# Editing a nanobody against a DUF2493 domain-containing protein

Target, a DUF2493 domain-containing protein from Bacillaceae: MVRVIIAGSRTFKDYDLLERETIDFLKDYRPSQVEVVSGTAEGADLLGEEFAKKKGCKIKRFFPNWDNLGKTAGYIRNGEMARYADKCIVFWNCISRGSEQMINIATREGLDLKVVKY

Starting nanobody, numbered sequentially along the chain: DVQLQASGGGSVQAGGSLRLSCVASQNLNENWLMGWYRQVPGSQRERVALIINGSEIYAGSVEGRFTISRDNAKNSIYLQMNNLKPEDSAVYYCRALRKNDYWGQGTQVTVSS

Co-folded model of the target and the binder:
Amino acid sequence: MVRVIIAGSRTFKDYDLLERETIDFLKDYRPSQVEVVSGTAEGADLLGEEFAKKKGCKIKRFFPNWDNLGKTAGYIRNGEMARYADKCIVFWNCISRGSEQMINIATREGLDLKVVKY
Amino acid sequence: DVQLQASGGGSVQAGGSLRLSCVASQNLNENWLMGWYRQVPGSQRERVALIINGSEIYAGSVEGRFTISRDNAKNSIYLQMNNLKPEDSAVYYCRALRKNDYWGQGTQVTVSS
């Protein structure tokens, strides 16, 4: 079972780009061997869930704990995802601070990381 | 500990070119996030260019004019800066990130009209 974070900017809407780049990133695995890890944000996260549904991959969701963690909830959630997963692909408009944070966290946790600019 | 030494800054006329260099004190492989940031006095340091696992990421204001590259044999990254504008004037810092975050001392770039 390979666990892949599919993340990126909240404004990302290009499913065809996500599908093409993610298939290439996961070319060594069958869909039954893949678990897509989602942070549940709009944009890339939800399109990643759509990819998992269309390809028959498993989905693991991580929700921010806004009630107990306040402003740091997203950062903590991203750290949890990075410690859980093996691979990370990020679709980034080069502006989003959340996507930059995910890239930094994935790098620190030693994930196999791919960044796709859009 | 990784130490980063930035160089290559200077003064040029608008439209000119500069190439910045950053040499690391040890071998950095493709899994390191490396990049260039810049800062003008009174402002926050801003991202200019990053390179990670072969992916090159640029700020919109520099895309098409700047090119980041990596030479692993020399433990170095570079920033080729073409068609420079006065708003590109800043101190440029190189960065290397793996488990820890390392920064160079900076090199000044000044672009006159």
């Amino acid at each position: 079972m390979v666990r892949v974070i599919i993340a990126g900017s909240r404004t990302f809407k290009d499913y065809d780009l996500l599908e093409r780049e993610t298939i290439d990133f996961l070319k060594d695995y069958r869909p039954s061997q893949v678990e897509v890890v989602s942070g549940t944000a709009e944009g890339a996260d939800l399109l990643g869930e759509e990819f998992a549904k269309k390809k028959g991959c498993k989905i693991k969701r991580f929700f921010p704990n806004w009630d107990n963690l306040g402003k740091t909830a997203g950062y903590i959630r991203n750290g949890e995802m990075a410690r859980y997963a093996d691979k990370c692909i990020v679709f980034w408009n080069c502006i989003s601070r959340g996507s930059e944070q995910m890239i930094n966290i994935a790098t620190r946790e030693g994930l196999d990381l791919k960044v796709v600019k859009y | 500990d990784v130490q980063l030494q930035a160089s290559g800054g200077g003064s040029v006329q608008a439209g000119g070119s500069l190439r910045l260099s950053c040499v690391a004190s040890q071998n950095l492989n493709e899994n390191w996030l490396m990049g260039w940031y810049r800062q003008v006095p009174g402002s926050q340091r801003e991202r200019v260019a990053l390179i990670i696992n072969g992916s090159e990421i640029y700020a919109g204001s520099v895309e098409g004019r700047f090119t980041i590259s990596r030479d692993n044999a020399k433990n170095s990254i570079y920033l080729q800066m073409n068609n420079l504008k006065p708003e590109d004037s800043a101190v440029y810092y190189c960065r290397a990130l793996r488990k820890n975050d390392y920064w160079g001392q900076g090199t000044q770039v000044t672009v006159s009209s």

All structures and binding effects here are computed, and only experiments could confirm them.

## Candidate 1

Problem: What do N53F and L97D do to affinity for the target?

Solution: They lower predicted affinity, so the starting nanobody remains the parent sequence. Its CDR2 residue Asn53 hydrogen-bonds to the backbone of target Leu113, while Leu97 in CDR3 rests against the target's helical Asn104, Thr107 and Arg108. The candidate has no reliable pose. Phenylalanine cannot make that side-chain bond and aspartate sacrifices nonpolar surface, so either could be responsible.

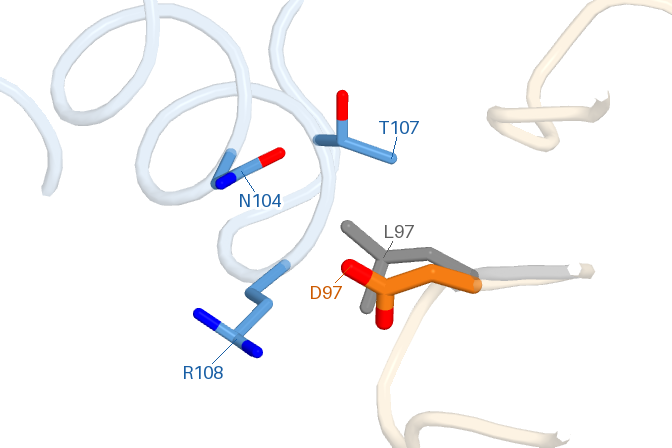
L97D overlaid on the parent's pose near target Asn104, Thr107 and Arg108, with the old side chain gray, the new one orange and target residues blue. In every panel, a dashed line is a polar contact in that particular model; the text counts only contacts that most of the models share.

## Candidate 2

Problem: Are L33P, I52T and R95G likely to hurt the interaction?

Solution: Yes, they likely hurt it, and the parent sequence stays. There, CDR1's Leu33 leans on target Thr107, Ile52 grazes target Thr107, Leu113 and Val115, and Arg95 sits near the like-charged target Arg108. The new arrangement is uncertain. Removing a possible repulsion is not enough here, perhaps because proline and glycine disturb the nanobody's backbone.

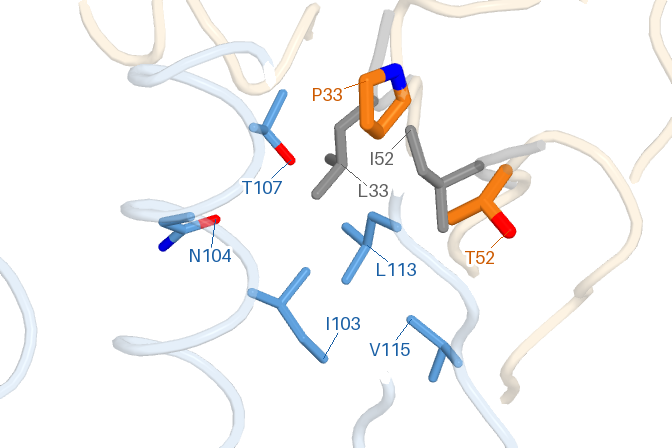
L33P and I52T overlaid on the parent's pose near target Ile103, Thr107 and Val115.

## Candidate 3

Problem: How would binding shift if the nanobody took on L33T and D101I?

Solution: It is predicted to weaken, and neither edit is kept. Threonine offers less nonpolar surface than Leu33 to target Thr107, and isoleucine cannot reproduce the salt bridge from CDR3's Asp101 to target Arg108. Both are plausible costs, though this candidate cannot be placed with confidence.

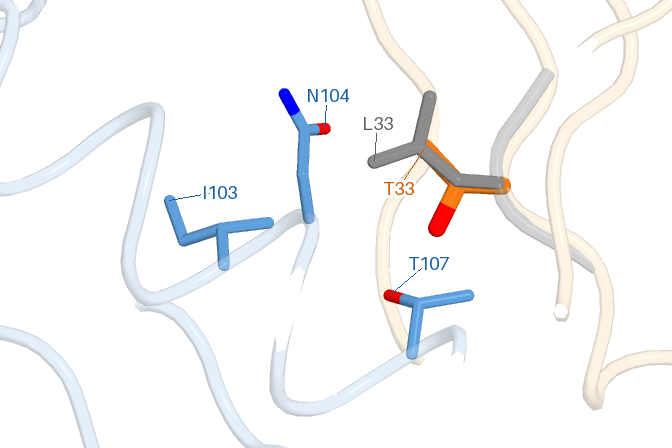
L33T overlaid on the parent's pose near target Ile103, Asn104 and Thr107.

## Candidate 4

Problem: What happens to affinity with L97R and R98M?

Solution: Computed affinity falls, so the parent sequence stands. Its Leu97 lies against the target helix, whereas Arg98 only brushes target Thr107, Arg108 and Gly110. No dependable pose emerges, but arginine at 97 would put positive charge beside target Arg108, which may suit that spot poorly.

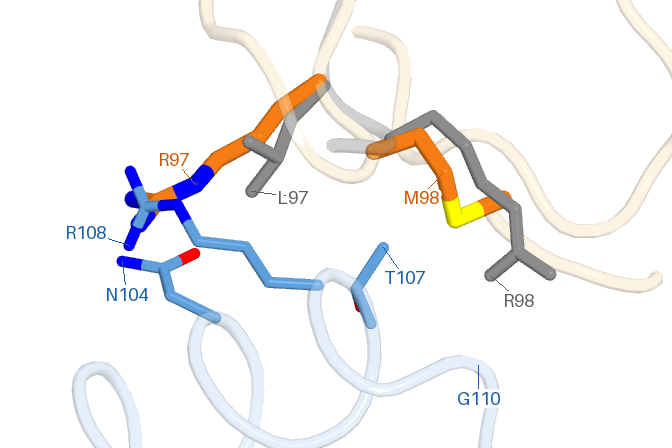
L97R and R98M overlaid on the parent's pose near target Asn104, Thr107, Arg108 and Gly110.

## Candidate 5

Problem: Should we expect S55I and R98Q to harm the interaction?

Solution: Yes, the prediction is weaker binding, and both are dropped. CDR2's Ser55 hardly reaches target Val115, and Arg98 is similarly peripheral. The candidate's placement is unresolved, and such faint original contacts do not explain the loss.

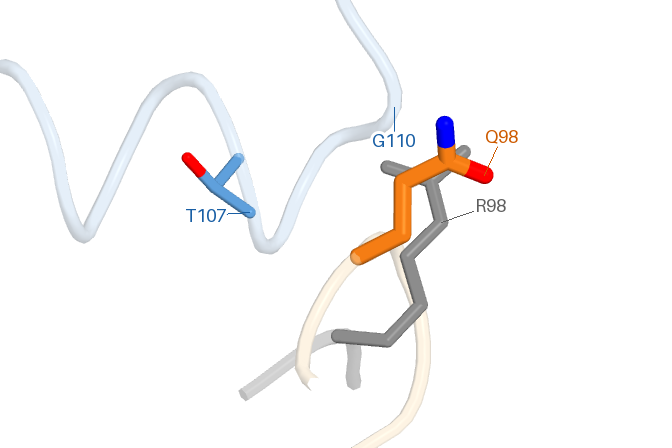
R98Q with target Thr107 and Gly110.

## Candidate 6

Problem: How would binding respond to L33F and I52L?

Solution: It would likely weaken, leaving the parent sequence unchanged. Both edits preserve hydrophobic character, but one adds a ring where Leu33 meets target Thr107, and the other moves a branch near target Leu113 and Val115. Shape may matter here, although there is no trustworthy pose to check.

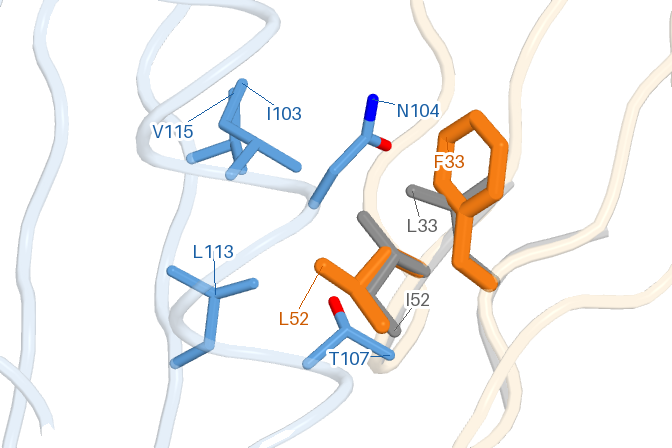
L33F and I52L overlaid on the parent's pose near target Ile103, Thr107, Leu113 and Val115.

## Candidate 7

Problem: What do I52V and N53G do to affinity?

Solution: They raise predicted affinity greatly, and this candidate becomes the parent sequence. Where Ile52 only grazed the target, Val52 nestles against target Ile103 and Val115. Gly53 gives up asparagine's bond to target Leu113 and forms a backbone-to-backbone hydrogen bond with target Val115, which the nanobody's Ile57 no longer packs against. Smaller residues may let CDR2 settle closer to the target strand, though the two edits share the credit.

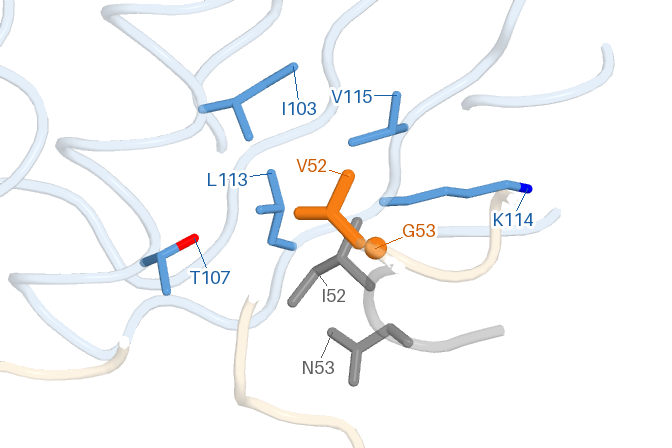
I52V and N53G with target Ile103, Leu113 and Val115.

## Candidate 8

Problem: Is the combination of I57V, L97D and K99R likely to hurt?

Solution: Yes, predicted binding suffers badly, so we keep the parent sequence. Its CDR2 residue Ile57 covers target Trp92, Cys94 and Lys117, Leu97 lies on the helix, and Lys99 just skims target Arg108. The candidate finds no convincing pose. Trimming one hydrophobic contact and putting a charge into another could undermine both sides of the interface.

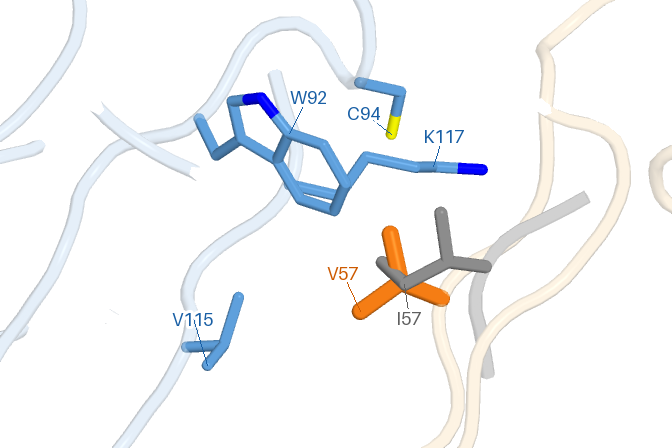
I57V with target Trp92, Cys94, Val115 and Lys117.

## Candidate 9

Problem: How would binding change with I57K and R98K?

Solution: It is predicted to weaken sharply, and both edits are discarded. Lysine at 57 would bring charge to the patch Ile57 covers, next to the target's own Lys117. In this parent, Arg98 bonds backbone to backbone with target Arg108, which lysine could also do in principle. That casts more suspicion on I57K, but the pose is too uncertain to tell.

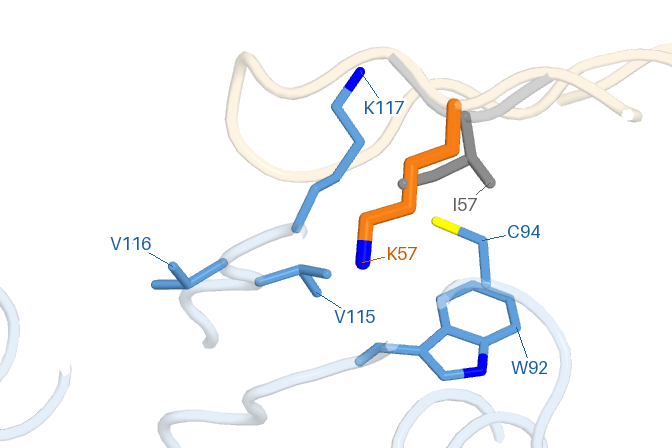
I57K overlaid on the parent's pose near target Trp92, Cys94 and Lys117.

## Candidate 10

Problem: What effect do G53N and S55T have on affinity?

Solution: They lower it in the prediction, and the parent sequence holds. Asn53 regains the bond to target Leu113 at the expense of glycine's backbone pairing with target Val115. Thr55 keeps serine's hydrogen bond to the Val115 backbone, but its packing shifts from Val115 to target Lys117. The nanobody's Val52 also loses target Ile103. This supports the idea that glycine helps seat the loop, although S55T may contribute to the loss.

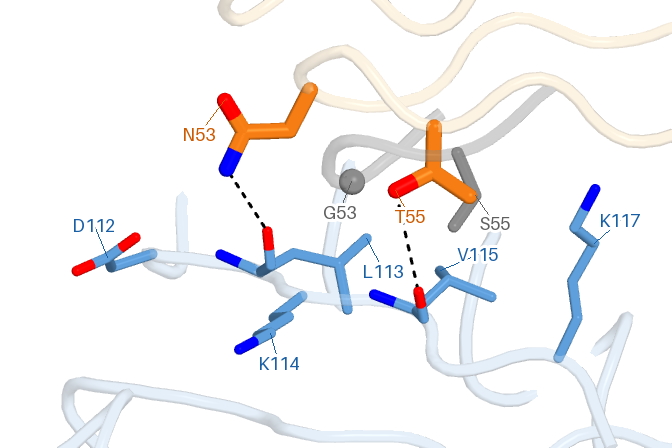
G53N and S55T with target Leu113, Val115 and Lys117.

## Candidate 11

Problem: Are L33F and R95K likely to damage the interaction?

Solution: Yes, the predicted damage is large, and neither is adopted. Leu33 now only skims the target helix, whereas Phe33 presses on target Ile103 and Thr107. Lys95 has no lasting target contact, ending Arg95's close approach to target Arg108. Added packing and less repulsion both sound helpful, so these contacts do not account for the result.

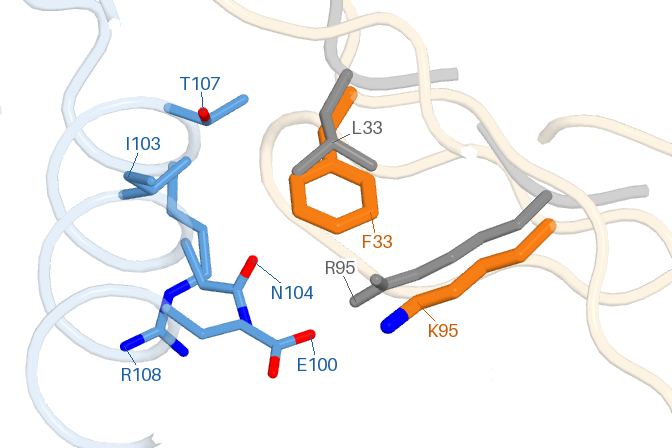
L33F and R95K with target Ile103, Thr107 and Arg108.

## Candidate 12

Problem: How would binding shift with S55F and R95K?

Solution: It would be expected to weaken greatly, so the parent sequence stays. Ser55 both touches target Val115 and hydrogen-bonds to its backbone. Phenylalanine has no hydroxyl and needs far more room. However, no firm pose is available, and R95K, which changes the residue near target Arg108, also appeared in the previous loss.

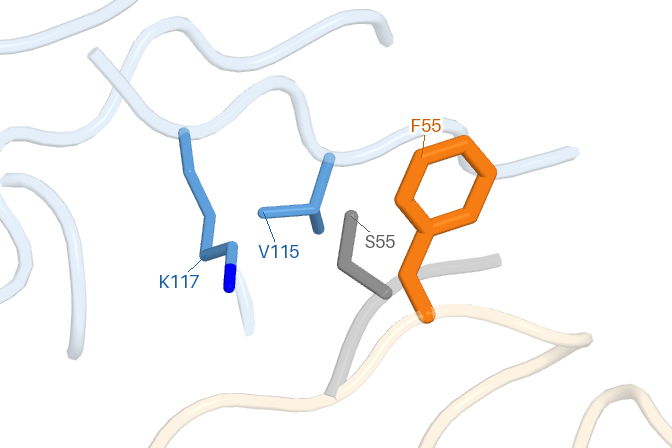
S55F overlaid on the parent's pose near target Val115 and Lys117.

## Candidate 13

Problem: What do E30Y, N31K and E56D do to affinity?

Solution: They raise computed affinity, and all three enter the parent sequence. In CDR1, Asn31 merely brushed target Thr107, while the longer Lys31 hydrogen-bonds to the backbone of target Gly110. Position 30 has no stable target contact either way, and Asp56 retains Glu56's backbone bond to target Lys117. The nanobody's Arg98 trades its backbone pairing with target Arg108 for a bond to the backbone of target Thr107. Lysine's reach may help, but its contribution is not isolated.

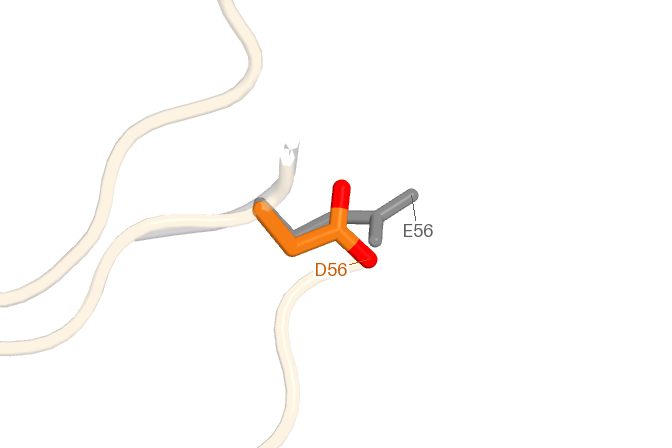
E56D, with no target residue close enough to be drawn.

## Candidate 14

Problem: Are M34K and R98S likely to hurt the interaction?

Solution: No, they are predicted to help, and both are carried into the parent sequence. Neither methionine nor lysine at CDR1 position 34 holds a target contact. Ser98 gives up arginine's bond to target Thr107 and only lightly touches it and target Arg108. The contacts do not explain the gain, and charge relief alone is doubtful because the earlier candidates with neutral Met98 or Gln98 fared worse.

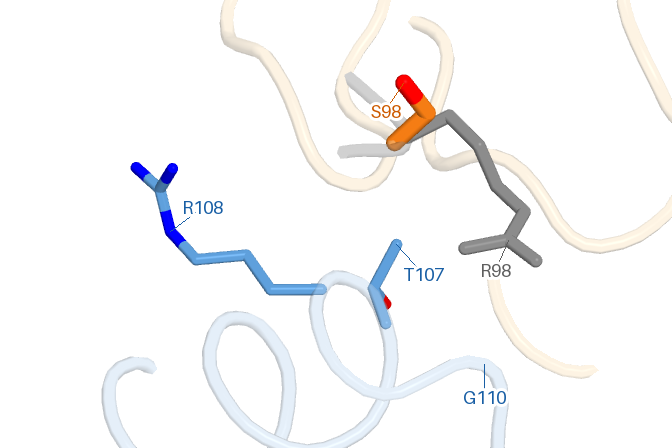
R98S with target Thr107, Arg108 and Gly110.

## Candidate 15

Problem: How would binding move if the nanobody took on L33T and G53P?

Solution: It would likely weaken a great deal, so both are set aside. Thr33 turns leucine's faint contact into a hydrogen bond with target Thr107. Pro53 keeps the backbone bond to target Val115 and adds contact with target Leu113. Yet the nanobody's Leu50 loses target Trp92, and Val52 loses target Ile103. A rigid proline may shift CDR2, costing more packing than the new contacts repay.

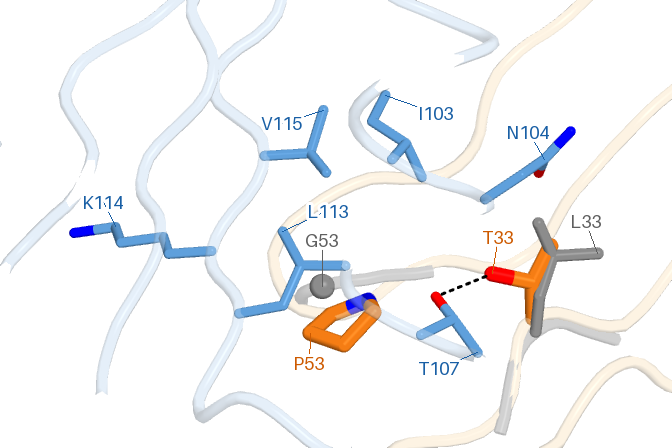
L33T and G53P with target Thr107, Leu113 and Val115.

## Candidate 16

Problem: What becomes of affinity with L33T and L97W?

Solution: Predicted affinity drops steeply, and the parent sequence remains. Both leucines face the target helix, Leu33 loosely and Leu97 against Asn104, Thr107 and Arg108. The candidate cannot be positioned reliably. Tryptophan may be too bulky, though L33T has also accompanied other losses.

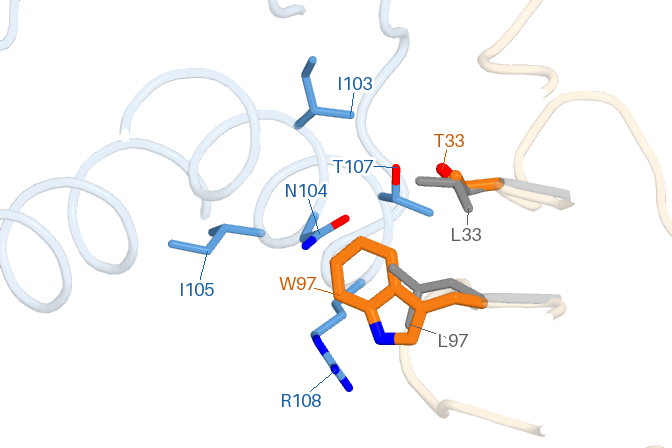
L33T and L97W overlaid on the parent's pose near target Asn104, Thr107 and Arg108.

## Candidate 17

Problem: Would L97F and S98K be likely to harm the interaction?

Solution: Yes, they are predicted to harm it severely, and neither is retained. Phe97 meets the same three helix residues as leucine, and Lys98 stays as marginal as serine. Elsewhere, the nanobody's Asp101 loses its salt bridge to target Arg108, Arg95 is no longer near that arginine, and Leu50 loses target Trp92. The larger side chains may displace the binder enough to break contacts beyond their own.

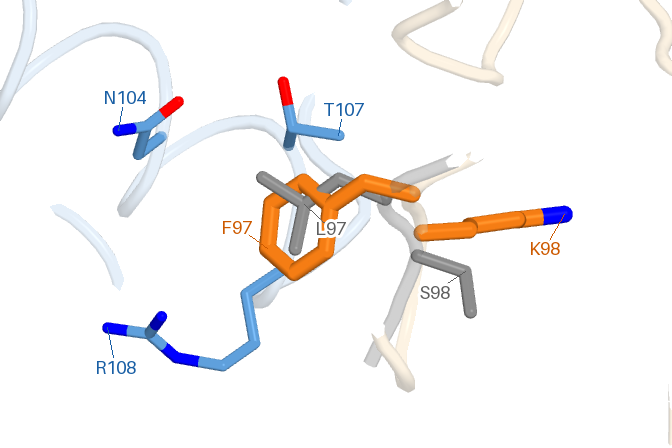
L97F and S98K with target Asn104, Thr107 and Arg108.

## What this target wants from a binder

Candidate 14 is the best overall, carrying E30Y, N31K, M34K, I52V, N53G, E56D and R98S. Its interface is modelled with confidence, and its predicted binding is far better than at the start.

Final nanobody: DVQLQASGGGSVQAGGSLRLSCVASQNLNYKWLKGWYRQVPGSQRERVALIVGGSDIYAGSVEGRFTISRDNAKNSIYLQMNNLKPEDSAVYYCRALSKNDYWGQGTQVTVSS

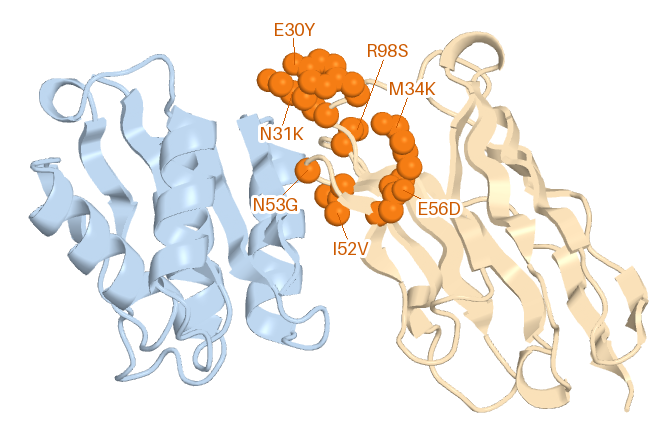
The final complex, with the target pale blue, the binder pale orange and side chains that differ from the start as orange spheres.

The predictions favor a compact CDR2 along the target strand. Val52 fits against target Ile103 and Val115, Gly53 and Ser55 hydrogen-bond to the Val115 backbone, and Asp56 uses its own backbone to bond to target Lys117. Aliphatic Leu50 and Ile57 cover target Trp92. Framework Arg47, never edited, also meets Trp92, bonds to the backbone of target Cys94 and forms a salt bridge with target Glu100.

At the target helix, they favor a medium-sized hydrophobic residue, Leu97, and an acidic partner for target Arg108, Asp101. Long, polar Lys31 reaches the target's Gly110 backbone, and small Ser98 is accommodated beside the helix.

The predictions discourage charged or aromatic residues at 97, side chains larger than glycine at 53 or serine at 55, and shortening or charging Ile57. Every candidate replacing Leu33 or Arg95 also fares worse, despite the former's light contact and the latter's like-charged neighbor. Because edits always come in groups, these preferences remain inferences. Above all, the predictions favor preserving the existing packing and salt bridges over adding contacts at their expense.